# Binder design against a DUF4286 domain-containing protein from Psychroflexus

Target sequence: MLIYNMTMNVDESIHLKWKQWLDESYIPSMLNTKKFSKALITQVMVNEEMGGITYSIQFTAPTESHLEAFQQVHKPKVESKFQQFKGKVVFFSSVLKVVSEH

Starting minibinder: GKKKKAAAASDEDAEEFEKRLMKAFSRIVDEKYKKRPGKPRLEFVLVEKVKLSNDPEKLAKLLAKYLKEQLGLDVDADELKKLAEEEAKNQ

A model of the two together, with the target as the first chain:
Amino acid sequence: MLIYNMTMNVDESIHLKWKQWLDESYIPSMLNTKKFSKALITQVMVNEEMGGITYSIQFTAPTESHLEAFQQVHKPKVESKFQQFKGKVVFFSSVLKVVSEH
Amino acid sequence: GKKKKAAAASDEDAEEFEKRLMKAFSRIVDEKYKKRPGKPRLEFVLVEKVKLSNDPEKLAKLLAKYLKEQLGLDVDADELKKLAEEEAKNQ
């Protein structure tokens, strides 16, 4: 089981527009790839020296094959959708393997 | 000070520096997080910057925040930038 995580900082000036797009377009499109079984969105609650609001957006992939297929087939198209926020969003992704749950 | 040298960089130079920031981040994870005693619930497989903006200062701060909050590693943005500059010299 793998997690595709996105850690991003969103400028306050576009935060409402970004959140609406995230909930109404981005999350549904990611789940519609059928490569992820769930999405978890969390806000990082720290003092913001850099400004903006920081989020972690995590998609659970059941297997490595699901994530590989996502990366090969869907990822470039999905990532192009962030271009509308160029200059106002900074982010990176990480792939995490779940070793244990308790 | 250091802002004058960064202001001389093109967008391509900023993007290249951001790539070096991601390499420095990955090395810190490999050397300081993966080698920690204990059994983490999560193992890092891949980390990459998505090509969205050329803002290396904000990227360094975001990476430092992640290292501290998610991994418990006390590496700040200035240290990451220093390591990224060292990555260029070692290549």

All structures and outcomes below come from computation, so they are plausible predictions that no experiment has confirmed.

## The binder's strand and nearby positions

The first candidate, F44L, was predicted to bind better and became the baseline. In the binder's strand, Phe44 had rested against target Ser94 and Leu96, whereas leucine met only Leu96. A backbone hydrogen bond also appeared between binder Val50 and target Phe91, suggesting that the smaller hydrophobic side chain let the strand settle more closely.

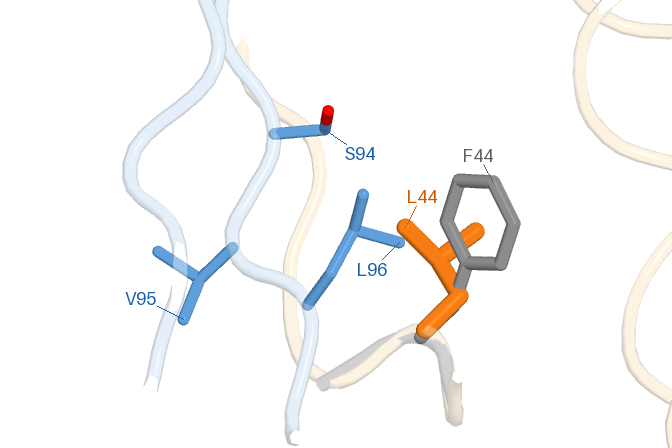
F44L beside target Ser94, Val95 and Leu96, with the old side chain gray, the new one orange and target residues blue. Dashes in these pictures mark polar contacts in a single prediction; the text follows the consensus of the predictions, so the two can differ.

L44P/L52K gave a large predicted loss, with no reliable bound structure. Proline removes a backbone NH and tends to disrupt strands, while lysine put a charge where the binder's loop residue Leu52 had nestled against target Phe82, Val89 and Phe91. Either change could have been responsible.

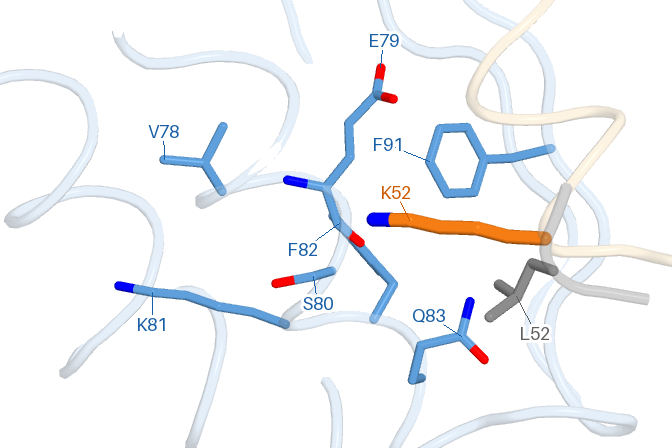
L52K overlaid on the baseline's pose, near target Glu79, Phe82, Gln83 and Phe91.

E69F left predicted affinity about the same and was not kept. Glu69, in the binder's second helix, had only grazed target Val46. Phenylalanine reached target Val44, but this hydrophobic contact apparently offered no net benefit.

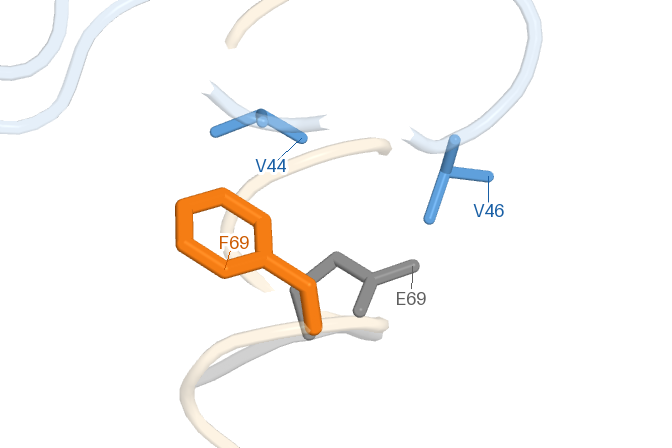
E69F beside target Val44 and Val46.

E48A was predicted to destabilize the complex and was dropped. Alanine preserved the strand's backbone hydrogen bond to target Ser93 but gave up the salt bridge to target Lys75. That attraction probably outweighed any repulsion between binder Glu48 and nearby target Glu79.

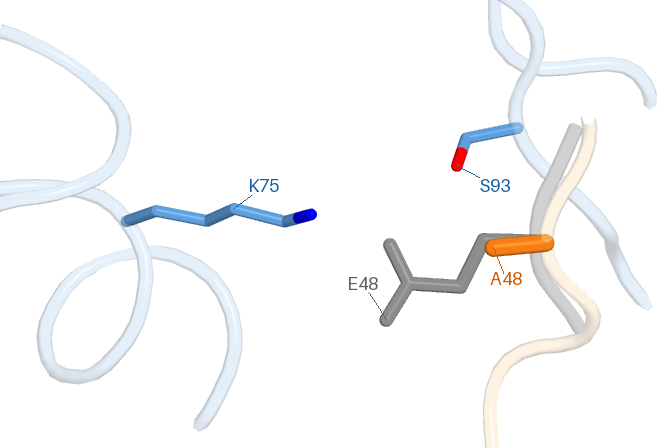
E48A with target Lys75 and Ser93.

## The second helix and the adjoining strand

K61E/K65I brought a predicted gain and became the baseline. Binder position 61 lay against target Met50 both before and after. Position 65 traded a salt bridge with target Glu48 for packing on target Val46 and Met50, and binder Leu62 also gained contact with Met50. Covering this hydrophobic patch may have been worth more than the ion pair, although neither change was tried alone.

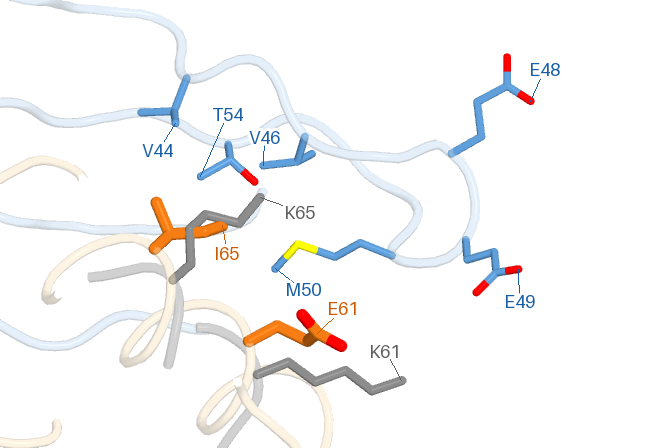
K65I and K61E near target Val46, Glu48 and Met50.

With L44K/K58L, predicted affinity decreased sharply. Lys44 hardly reached target Leu96, and binder Arg41 lost its backbone hydrogen bonds to target Val99 and Ser100. In the helix, Leu58 kept the contact with target Asn9 but exchanged target Val90 for Met50. A charge at position 44 may have loosened that end of the strand, but K58L could also have contributed.

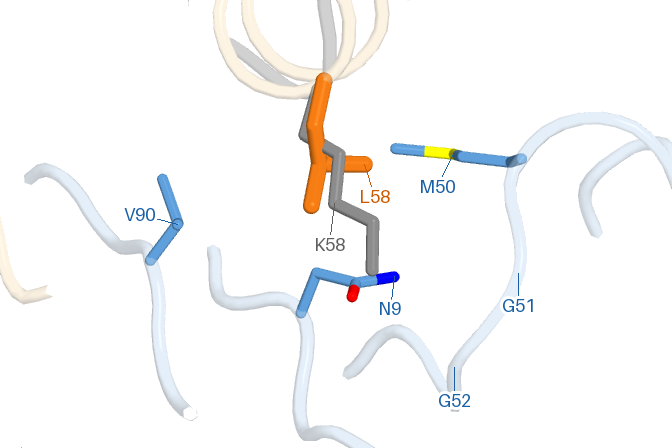
K58L near target Asn9, Met50 and Val90.

Q70F ranked lower than the baseline and was set aside. Binder Gln70 had hydrogen-bonded to target Gln58 and leaned on Leu96, while the ring only brushed target Asn5, Ser56 and Gln58. In this setting, the hydrogen bond seemed to have been surrendered for little packing.

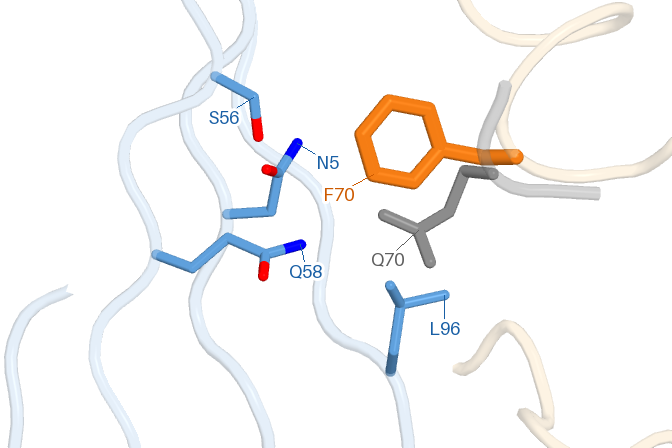
Q70F with target Asn5, Ser56, Gln58 and Leu96.

L62F was predicted to bind far worse, and the binder could no longer be placed with confidence. Binder Leu62 had sat among target Thr7, Met8, Asn9, Met50, Val90 and Phe92. So enclosed a site probably lacked room for a rigid aromatic ring.

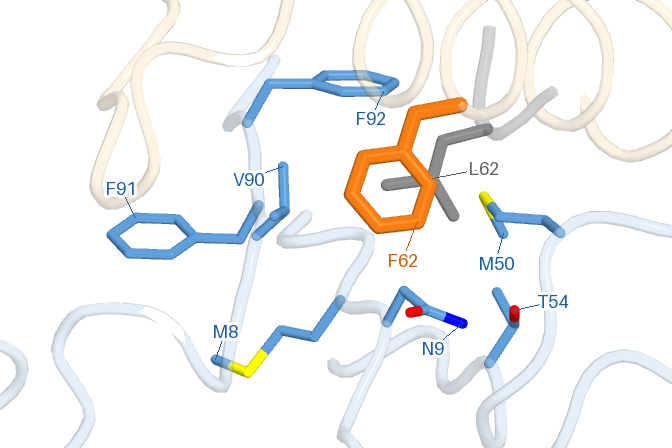
L62F among target Met8, Asn9, Met50, Val90 and Phe92.

R41M/L63F/Y66F increased predicted affinity and was carried forward. In the binder's loop, Met41 kept the backbone hydrogen bonds to target Val99 and Ser100 and added packing on Ser100 and His102. In the helix, Phe63 met target Phe92 as leucine had. Phe66 lacked tyrosine's hydrogen bond to target Ser94 but extended its packing from Phe92 and Ser94 to Leu96. Fuller hydrophobic coverage of the target's strand could explain the gain, though the changes were not separated.

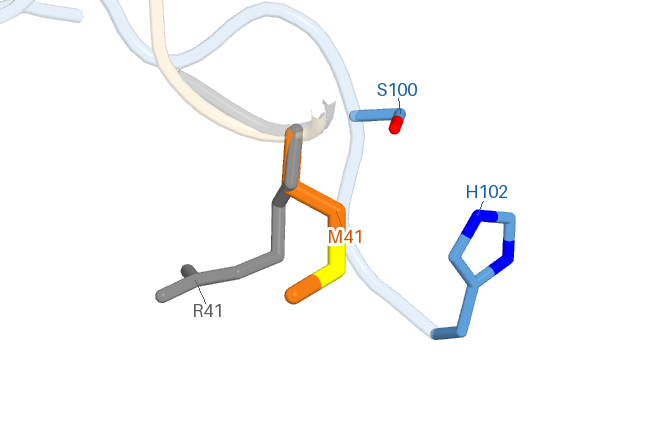
R41M beside target Ser100 and His102.

E43F/F63S caused a large predicted loss and left the binding mode unresolved. Binder Glu43 had bonded to target Lys97 through its backbone, which phenylalanine could in principle also do. Serine at position 63 removed the ring that had met target Phe92, a plausible cause that could not be distinguished from E43F.

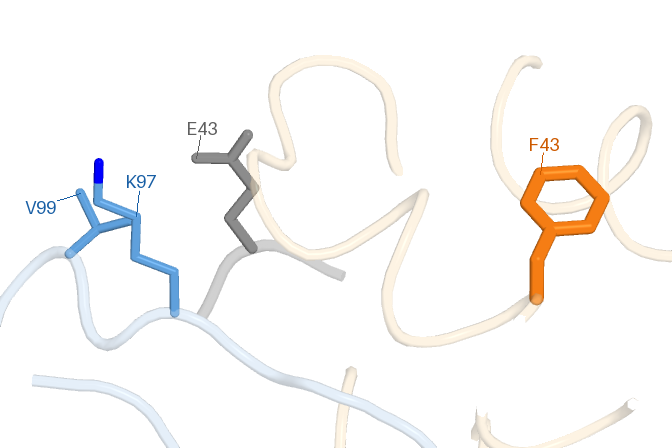
E43F overlaid on the baseline's pose, near target Lys97 and Val99.

## Contacts around the target's Phe91–Leu96 strand

V50P/Q70F was predicted to stabilize the complex and became the baseline. Binder Pro50 lay on target Phe91 as valine had, and neighbouring Lys49 gained contact with target Phe92. Phe70 again gave up the hydrogen bond to target Gln58, but now packed against Asn5, Gln58 and Leu96. Since Q70F alone had ranked lower earlier, its effect probably depended on context: either proline stiffening the loop or the intervening changes, including Phe66.

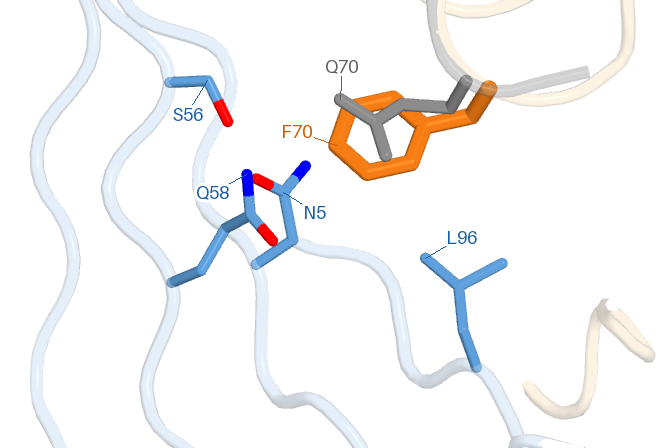
Q70F near target Asn5, Ser56, Gln58 and Leu96.

L46G/V47A ranked lower and was not retained. In the binder's strand, Gly46 kept its backbone hydrogen bond to target Val95 but lost the side-chain contact. Ala47 still touched target Phe92, while binder Pro50 shifted from Phe91 to Phe92. Both new residues are smaller and favor strands less, which may have weakened this segment.

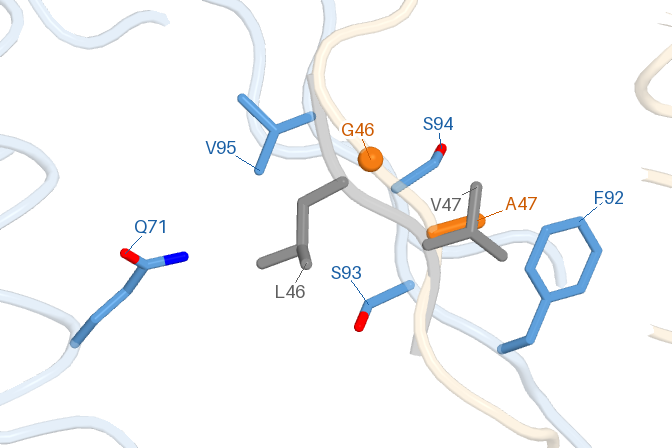
L46G and V47A near target Phe92, Ser93, Ser94 and Val95.

For L46E/K58E/L62K, predicted affinity fell steeply and no dependable complex emerged. Glutamates replaced binder Leu46, which had rested on target Val95, and Lys58, which had hydrogen-bonded to target Asn9. Lysine replaced the enclosed Leu62. Burying a charge there would probably be costly, but the other changes may have shared in the loss.

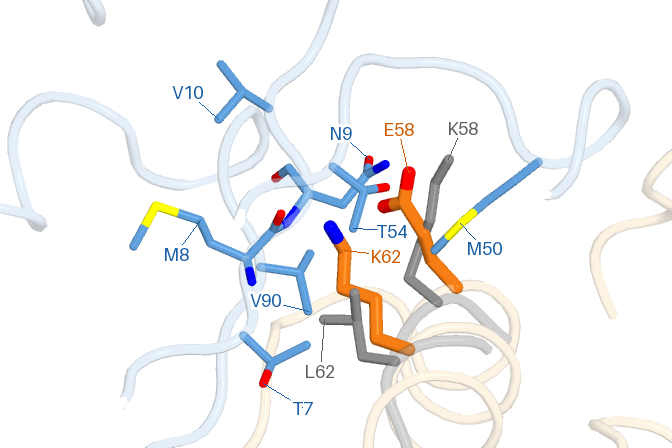
L62K and K58E overlaid on the baseline's pose, near target Thr7, Asn9, Met50 and Val90.

## The loops and the strand's edge

M41P made no appreciable difference to predicted binding and was not adopted. Packing on target Ser100 and His102 disappeared, while backbone hydrogen bonding to Val99 and Ser100 persisted in the model. The backbone therefore seemed to matter more here than the side chain.

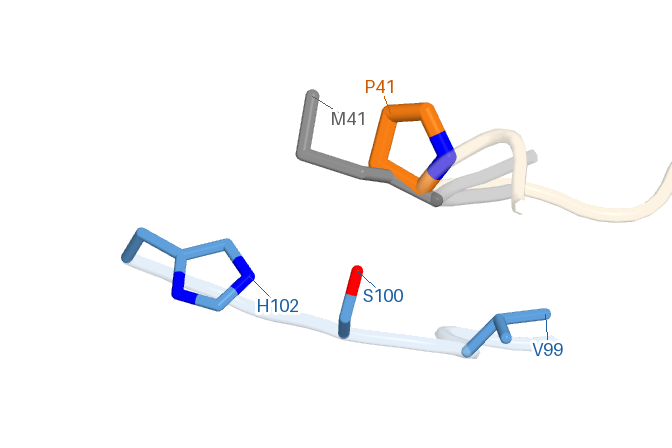
M41P beside target Val99, Ser100 and His102.

P40K ranked level with the baseline, which stayed in place. Proline and lysine alike only skimmed target Val99 and Ser100, so this binder loop position was probably too peripheral to matter.

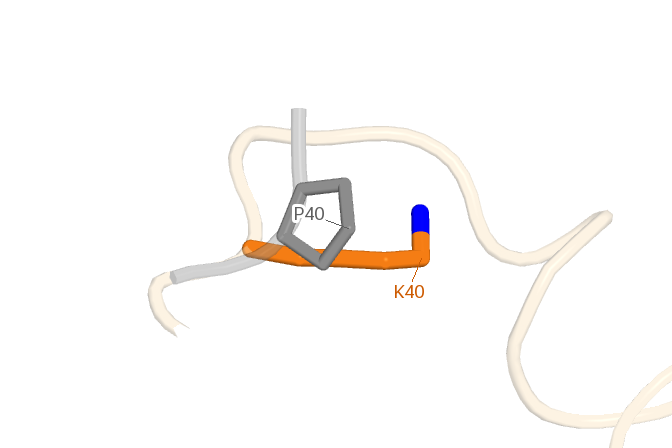
P40K, with no target residue close enough to be drawn.

S26M/M41P/S53Q was likewise predicted to be neutral and was not kept. Position 26, in the binder's first helix, had no lasting target contact with either residue, and Pro41 behaved as before. Unlike the loosely engaged serine, Gln53 hydrogen-bonded to the backbone of target Gly87 and packed on Gly87 and Val90, yet the candidate gained nothing overall.

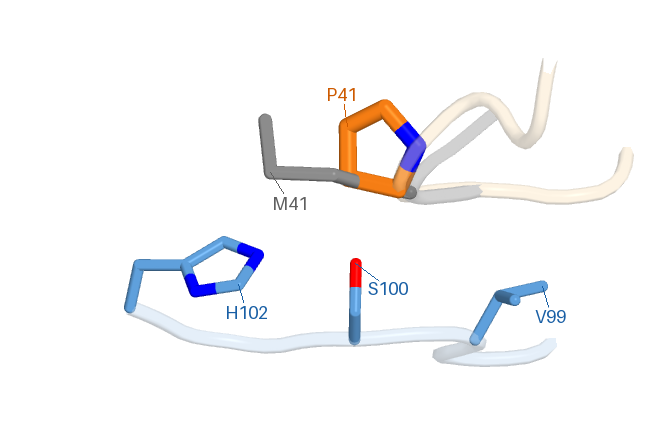
M41P near target Val99, Ser100 and His102.

S10T/L46G left the ranking essentially unchanged, and the baseline stood. Binder position 10 made no persistent target contact, and Gly46 again kept only its backbone bond to target Val95. This tolerance suggested that the earlier loss with L46G/V47A came from V47A or from shrinking both residues together.

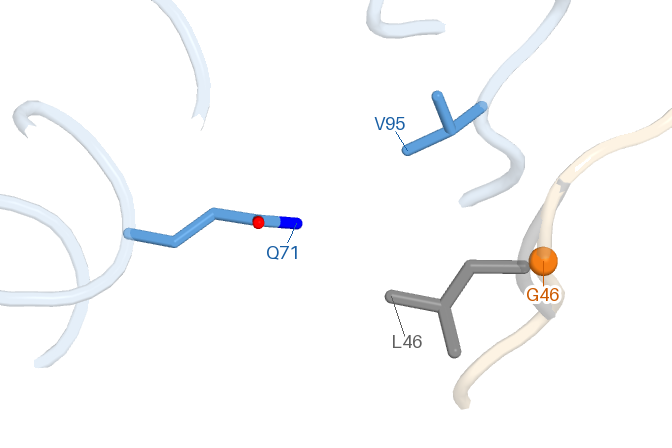
L46G with target Gln71 and Val95.

## The whole interface

The best design carried R41M/F44L/V50P/K61E/L63F/K65I/Y66F/Q70F. It was predicted to bind far better than the starting minibinder, through a confidently modelled interface.

Final sequence: GKKKKAAAASDEDAEEFEKRLMKAFSRIVDEKYKKRPGKPMLELVLVEKPKLSNDPEKLAELFAIFLKEFLGLDVDADELKKLAEEEAKNQ

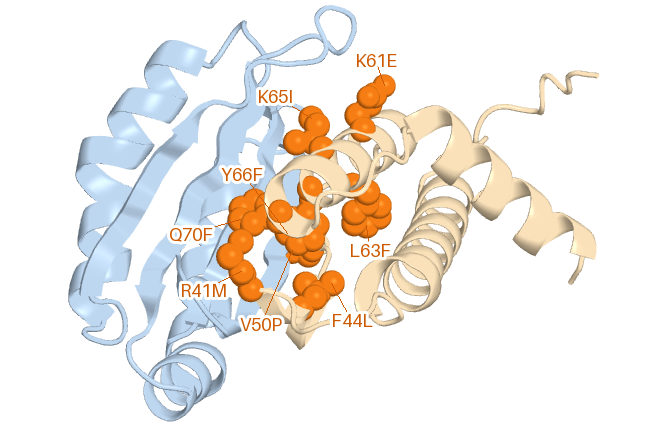
The final complex, with the target pale blue, the binder pale orange and side chains that differ from the start shown as orange spheres.

The predictions favored a binder whose residues 41–48 paired backbone to backbone with the target from Ser93 to Ser100. Along that stretch, they preferred leucine to phenylalanine at position 44, against target Leu96, and glutamate to alanine at 48, opposite target Lys75. Valine at 47 appeared worth keeping, whereas the side chains at 40, 41 and 46 mattered less. The following loop covered target Phe91 and Phe82 with nonpolar Pro50 and Leu52.

In the second helix, the predictions favored leucine at 62, in the pocket bordered by target Met50, Val90 and Phe92. The best combination surrounded it with Ile65 on the target's Val46 and Met50 patch and with phenylalanines at 63 and 66 over target Phe92. Phenylalanine at 70 was favored only in a setting where it packed on the target.

The predictions argued against extra bulk at 62 and against shrinking 46 and 47 together. Based on combined changes only, they also disfavored proline at 44, lysine at 44, 52 or 62, and serine at 63.